The target was a bacterial DUF86 domain-containing protein: MYYDKELARNSLQQIENAILKIEERASSFHSADDFLKTPFGMAMLDAICMQFIAIGESLKGLDKMTNNKLLPTHPEIPWKRIKGLRDIVAHHYFEIDIDVIWWILSHELQPLKKAITSMLSDLSE

The starting antibody Fv, numbered sequentially along each chain, was: VH: QVQLVQSGAEVKKPGSSVKVSCKASGGDFSDGRMHWVRQAPGQGLEWIGRIRLVNGTTNYNQKFKGRATITADKSTSTAYMELSSLRSEDTAVYYCARPGPDHYTILDYWGQGTLVTVSS VL: QIQLTQSPSSLSASVGDRVTITCSASSSVFFLYWYQQKPGKAPKAWIYYAVNLASGVPSRFSGSGSGTDYTLTISSLQPEDFATYYCQQSGSTPYTFGGGTKVEIK

Predicted complex (target, then binder):
């Protein structure tokens, strides 16, 4: 075993914090279209997208520092697709489909959070 | 169950415009999306654009921006696609399509298609 | 925009054959779908999210792949599988389709 567990824990903690921000920012919206109804909703969408970029970059860094040994312990998470979201948001922001963001919020955020929390617990031993 | 019924085939001259209608039934037309896709004879599928039914905002394939106009009338549950400055390469079957309730970007429901022929 | 390249453009196979169709994207895609289209008919949603069969699709169909490389497989080709199959990406506008793969039964 040869990756730095403390650096990995710090990266995972940053990812968990980003997920918590996404949850808070999304908490009053009940559909993709709800974000588009007000300037506040559009601002929250922007803020959520910035956290997805941060998550994607942190996941790429985590792969490098763990020599691709950590994330594959949770094969239930579509790591390639989640990292790919970072590229879509970062490079195609004005073309991004809100329906993609809403689908991720509705179906993928909680499984991701569980996986990150599990990895944090495992690394605390 | 959602059903999409389109207007009939049209023959148009180059330089004119066409407006294809798509009447929805069996579903909620107050929100969601309506997409338009075309298929030239013997060719593949090409996305034209979509309208968000909640507020009428549109997204277009840049290839058609300036020529395509997508609208919707909630009172009649009908969407429209108008294509202007027609050319012979615009000859195609034009489809309306929309996602199902839990599918945001897959096109679950398709109209029967409207053949638009552009010839001099 | 994201270009999808399907291969082969057409194929001819016998009933019972295993058939594989590929879809390659110019950059990573978020949603990859497959449609079946029979002559004179509108396309039908066939496989969503790369791997999930639409309702009523026979279990001999399967999808796989992620990132840029995706596959549709028919494990034992049947006469009713004669059709053209299209991949489609969404998540980045414009939505784009592959060029299609025409499957013919010998």
């Amino acid at each position: 075993m040869y990756y730095d567990k403390e650096l990995a824990r710090n990266s995972l903690q940053q990812i968990e914090n980003a997920i918590l921000k996404i949850e808070e920012r999304a908490s009053s919206f009940h559909s993709a279209d709800d974000f588009l109804k007000t300037p506040f909703g559009m601002a929250m969408l922007d803020a959520i997208c910035m956290q997805f970029i941060a998550i994607g970059e942190s996941l790429k860094g985590l792969d490098k520092m763990t020599n691709n040994k950590l994330l594959p312990t949770h094969p239930e998470i579509p790591w390639k697709r989640i990292k790919g979201l970072r590229d879509i948001v970062a490079h195609h922001y004005f073309e991004i489909d809100i329906d993609v963001i809403w689908w991720i919020l509705s179906h993928e955020l909680q499984p991701l959070k569980k996986a990150i929390t599990s990895m944090l617990s495992d690394l605390s031993e | 169950q959602v059903q999409l019924v389109q207007s009939g085939a049209e023959v148009k001259k180059p330089g004119s415009s066409v407006k294809v209608s798509c009447k929805a039934s069996g579903g909620d037309f107050s929100d969601g999306r309506m997409h338009w896709v075309r298929q030239a004879p013997g060719q593949g599928l090409e996305w034209i654009g979509r309208i968000r039914l909640v507020n009428g905002t549109t997204n277009y394939n840049q290839k058609f921006k300036g020529r395509a106009t997508i609208t919707a009338d909630k009172s009649t549950s009908t969407a429209y696609m108008e294509l202007s400055s027609l050319r012979s390469e615009d000859t195609a079957v034009y489809y309306c399509a929309r996602p199902g309730p839990d599918h945001y970007t897959i096109l679950d429901y398709w109209g029967q298609g409207t053949l638009v022929t552009v010839s001099s | 925009q994201i270009q999808l390249t399907q291969s082969p453009s057409s194929l001819s196979a016998s009933v019972g054959d295993r058939v594989t169709i590929t879809c390659s994207a110019s950059s990573s895609v978020f949603f990859l779908y497959w449609y079946q289209q029979k002559p004179g008919k509108a396309p039908k949603a066939w496989i969503y999210y790369a791997v999930n069969l639409a309702s009523g699709v026979p279990s001999r169909f399967s999808g796989s792949g992620s990132g840029t490389d995706y596959t549709l497989t028919i494990s034992s080709l049947q006469p009713e599988d004669f059709a053209t199959y299209y991949c489609q990406q969404s998540g980045s506008t414009p939505y784009t389709f592959g060029g299609g793969t025409k499957v013919e039964i010998k």

All structures and binding effects described here were predicted by computation, not measured at the bench.

After the first mutation, heavy-chain G32→H in CDR-H1, predicted affinity was essentially unchanged. The glycine had only grazed target D33, and the histidine found no lasting partner. Light-chain F30 picked up a contact with target W103, to no evident benefit, so the starting design remained the template.

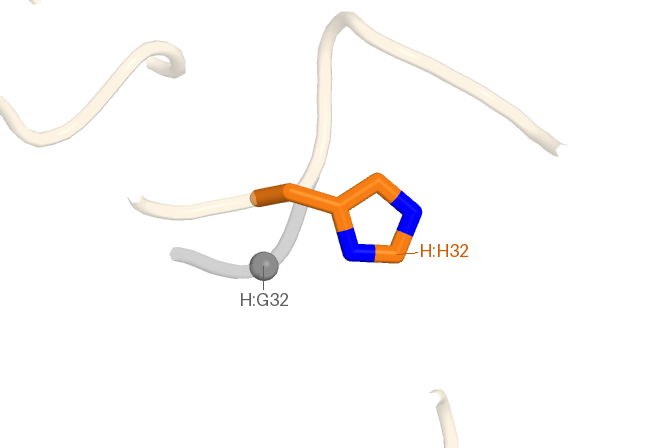
Heavy-chain G32→H, with the old residue gray and the new one orange; target residues, otherwise blue, are too distant to appear. Dashes in these pictures mark polar contacts in a single prediction; the text counts only contacts that most of the models share.

The triple mutant of heavy-chain R33→Y with light-chain F30→L and F31→L was expected to bind less avidly than the template. In CDR-H1, R33 had formed salt bridges with target D33 and D99. In CDR-L1, F30 had rested against target R81, L85, I88, V100 and I104, and F31 against target V100 and W103. The variant could not be placed reliably on the target. Losing the charge, the rings or both might have been responsible.

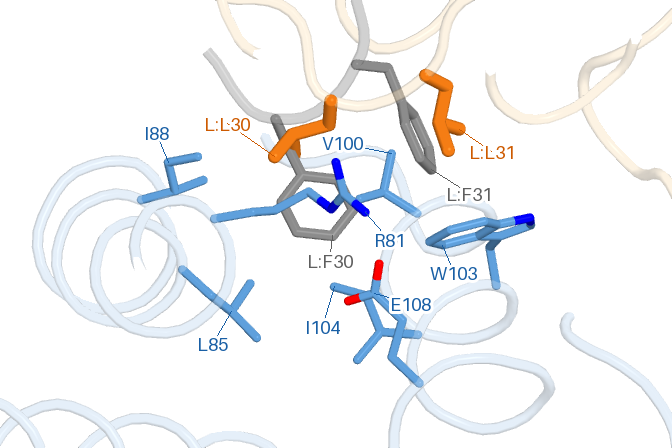
Light-chain F30→L and F31→L beside target R81, L85, I88, V100, W103 and I104.

The heavy-chain V54→Y variant performed on par with the template in the predictions. This CDR-H2 valine lay against target D33, and the tyrosine kept that contact while extending to target K37. The extra reach brought no advantage, and valine stayed.

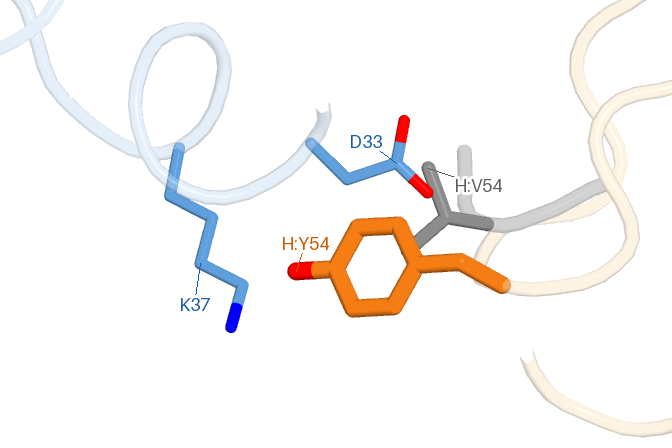
Heavy-chain V54→Y with target D33 and K37.

With light-chain S92→G, the antibody ranked alongside the template in computed binding. The CDR-L3 serine had skimmed target H92 and E95, and glycine did little more with target E95 and D97, suggesting that the hydroxyl contributed little. Heavy-chain D31 also came near the like-charged target D33. The mutation was not kept.

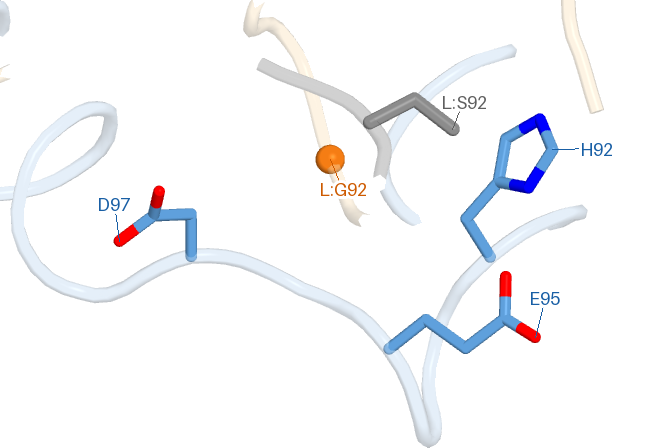
Light-chain S92→G near target H92, E95 and D97.

The light-chain F30→E variant was predicted to bind less avidly than the template. It gave no dependable binding geometry, so the glutamate's contacts were unknown. The phenylalanine, however, had covered target L85, I88, V100 and I104, and a carboxylate probably suited that greasy surface poorly, even with target R81 nearby. Phenylalanine was retained.

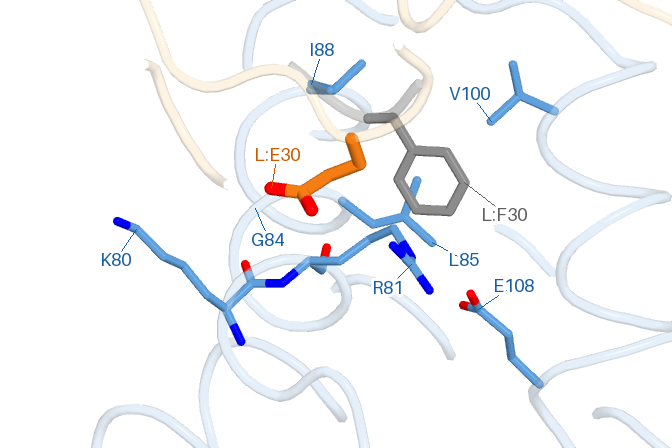
Light-chain F30→E among target residues including R81, L85, I88 and V100.

Carrying heavy-chain D102→Q, the antibody was about unchanged in modelled binding. Aspartate and glutamine alike only brushed target W103 from this CDR-H3 position, so the charge seemed to matter little, and the template stood.

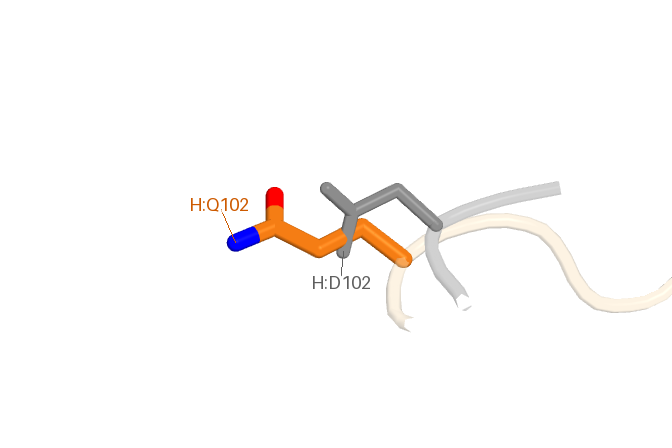
Heavy-chain D102→Q, with no target residue near enough to draw.

Predicted affinity after light-chain F31→M stayed much the same. Methionine lay against target V100 and W103 as the ring had, so a flexible hydrophobic side chain apparently could stand in here. Light-chain F30 gained a backbone hydrogen bond to target R81, while heavy-chain D31 again approached target D33. The variant was set aside.

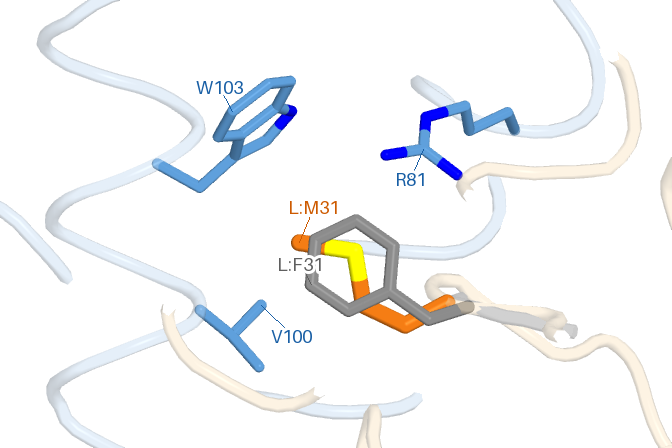
Light-chain F31→M with target R81, V100 and W103.

The light-chain Y49→L mutant was expected to bind much as the template did. Both side chains at this CDR-L2 position leaned on target W103, which suggested that the contact needed neither the aromatic ring nor its hydroxyl. Tyrosine remained.

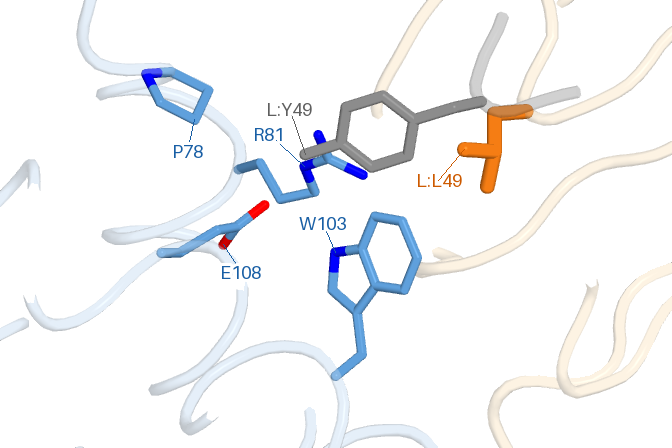
Light-chain Y49→L with target P78, R81, W103 and E108.

The light-chain S92→L variant performed better than the template in the predictions. Where serine had hardly reached target H92 and E95, leucine packed against both and against target I88 and I96. Since glycine here had made no difference, the gain plausibly came from filling unused space with a larger nonpolar side chain. This variant became the template.

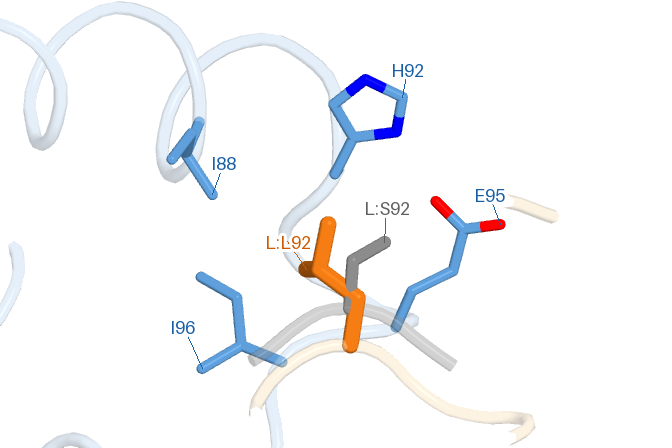
Light-chain S92→L with target I88, H92, E95 and I96.

With light-chain F30→L, the antibody ranked level with the new template in computed binding. Leucine held on to target L85 and I88, gave up target V100 and I104, and met target R81, as did light-chain F31. Taken with the glutamate result, this implied that hydrophobicity mattered more here than aromaticity. It also hinted that F30→L alone had not sunk the triple mutant, although the template had since changed. The mutation was not carried forward.

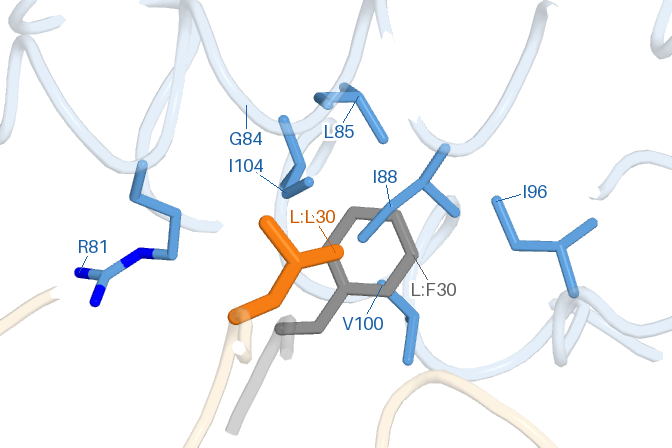
Light-chain F30→L among target R81, L85, I88, I96, V100 and I104.

The light-chain S28→I variant was predicted to bind about as well as the template. This CDR-L1 serine sat at the fringe of target I88, and isoleucine made only glancing contact with target G84 and I88. It presumably buried too little surface to matter, and was dropped.

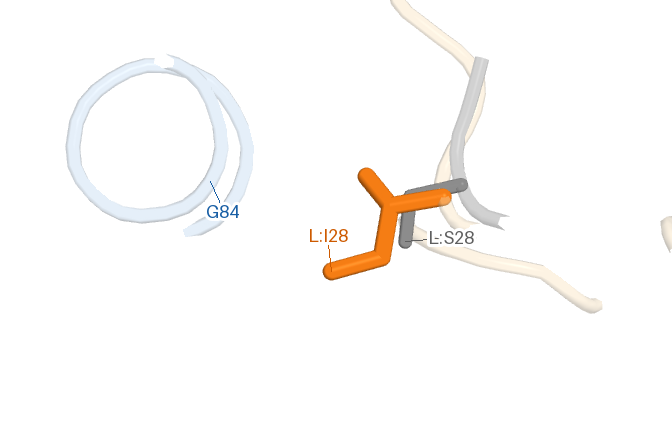
Light-chain S28→I beside target G84.

Carrying light-chain S28→M, the antibody showed no real change in modelled binding. Methionine traded the faint contact with target I88 for packing against target K80, while heavy-chain R52 lost its salt bridge to target D99. The effects may have cancelled, or both been small. Serine stayed.

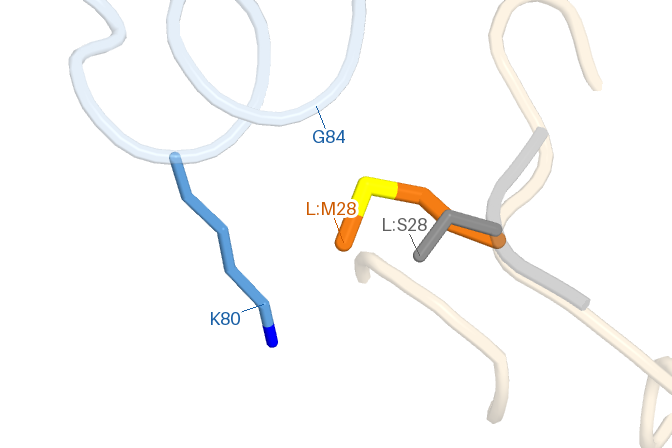
Light-chain S28→M beside target K80 and G84.

Predicted affinity after light-chain F31→Y improved. Tyrosine preserved the packing on target V100 and W103, added target R81 and E108, and hydrogen-bonded to that glutamate. Neither phenylalanine nor methionine could donate such a side-chain bond, making the hydroxyl the likeliest source of the gain. Elsewhere, heavy-chain H103 settled against target W103, heavy-chain Y104 exchanged that tryptophan for target A32, and light-chain S27 hydrogen-bonded to target H92. The mutation joined light-chain S92→L in the template.

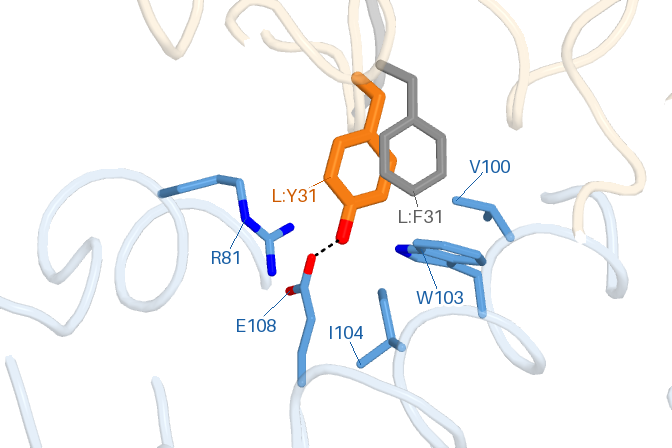
Light-chain F31→Y with target R81, V100, W103, I104 and E108.

The mutant combining heavy-chain D31→N and Y104→K with light-chain Y95→W was expected to bind more avidly than the template. Heavy-chain position 31 had no stable contact before or after, although asparagine removed a negative charge that had sometimes strayed near target D33. In CDR-H3, lysine lost the tyrosine's contact with target A32 but still lay against target D99, and neighbouring heavy-chain T105 gained packing on target V100. In CDR-L3, tryptophan hydrogen-bonded to target D97 just as tyrosine had. A more positive antibody surface may have suited this acidic region, but no single mutation could be credited. All three entered the template.

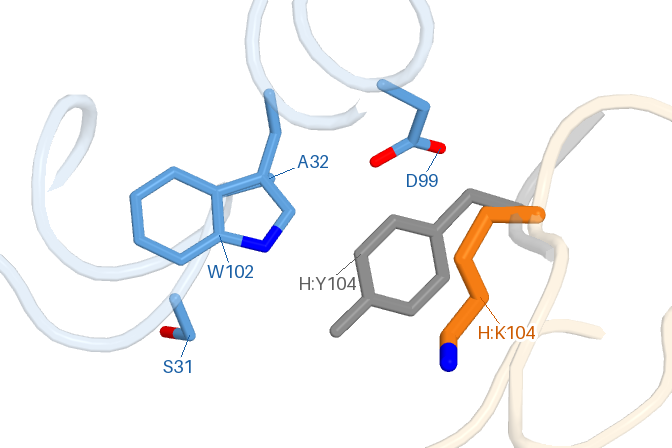
Heavy-chain Y104→K with target S31, A32, D99 and W102.

The light-chain Y31→L variant performed far worse than the template in the predictions. Leucine still touched target V100 and W103 but lost target R81, I104 and the hydrogen bond to E108. The salt bridges from heavy-chain R50 to target D99 and from heavy-chain R52 to target D33 also went, as did the packing of heavy-chain H103 on target W103. A new hydrogen bond from light-chain Y49 to that tryptophan did not compensate. Short and lacking a hydroxyl, leucine probably loosened the wider interface, and tyrosine was kept.

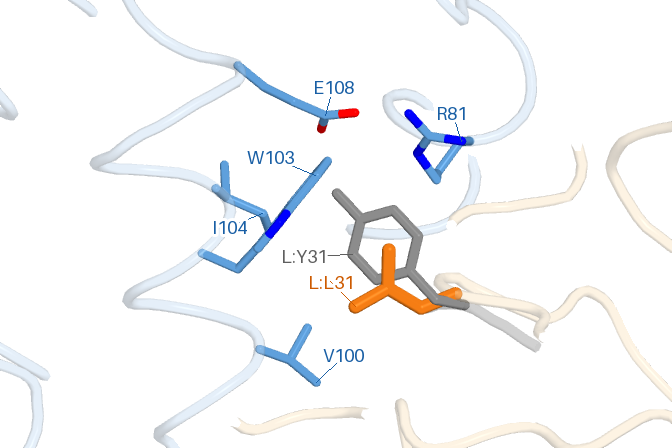
Light-chain Y31→L with target R81, V100, W103, I104 and E108.

With light-chain Y49→W, the antibody ranked far below the template in computed binding. The new ring still met target W103, but heavy-chain K104 moved from target D99 to W103, and heavy-chain T105 lost target V100. Because leucine had been tolerated here in the starting design, the bulkier indole may have disturbed CDR-H3, though the contacts only partly explained so large a drop. The template was left as it was.

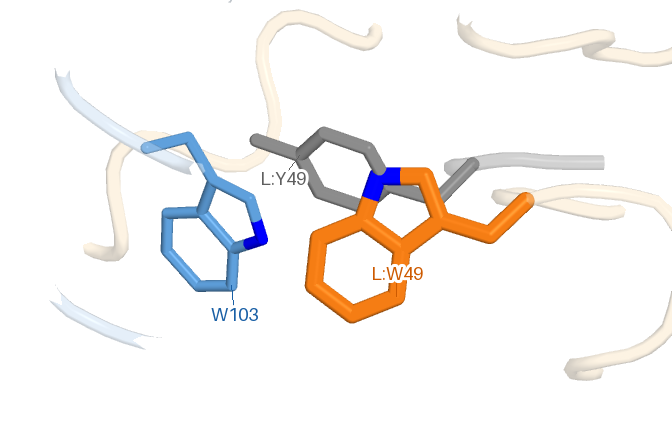
Light-chain Y49→W beside target W103.

The best design therefore carried heavy-chain D31→N and Y104→K with light-chain F31→Y, S92→L and Y95→W. It was predicted to bind far better than the starting antibody, through a confidently modelled interface, and its sequence was: VH: QVQLVQSGAEVKKPGSSVKVSCKASGGDFSNGRMHWVRQAPGQGLEWIGRIRLVNGTTNYNQKFKGRATITADKSTSTAYMELSSLRSEDTAVYYCARPGPDHKTILDYWGQGTLVTVSS VL: QIQLTQSPSSLSASVGDRVTITCSASSSVFYLYWYQQKPGKAPKAWIYYAVNLASGVPSRFSGSGSGTDYTLTISSLQPEDFATYYCQQSGLTPWTFGGGTKVEIK

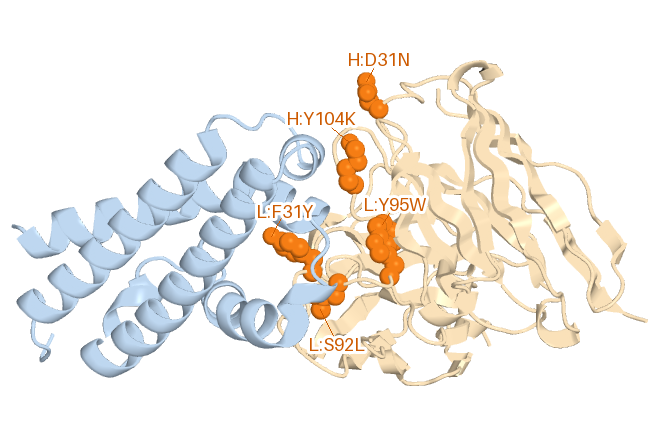
The final complex, with the target pale blue, the antibody pale orange and the side chains that differ from the start as orange spheres.

Overall, the predictions favored positive charge facing target D33, D97 and D99, supplied by heavy-chain R33, R50 and R52, although none was mutated alone. Over the helical surface around target L85, I88, V100 and I104, they favored nonpolar side chains: phenylalanine or leucine at light-chain 30, and leucine at light-chain 92 to reach target I88 and the loop residue I96. Light-chain 31 did best as tyrosine, which both packed on target W103 and hydrogen-bonded to target E108, while light-chain T93 and W95 added hydrogen bonds to target E95 and D97. Extra bulk at heavy-chain 32 and 54 or light-chain 28 bought nothing. The choices to avoid, by these predictions, were an acid at light-chain 30, leucine in place of tyrosine at light-chain 31, and a ring as large as tryptophan at light-chain 49.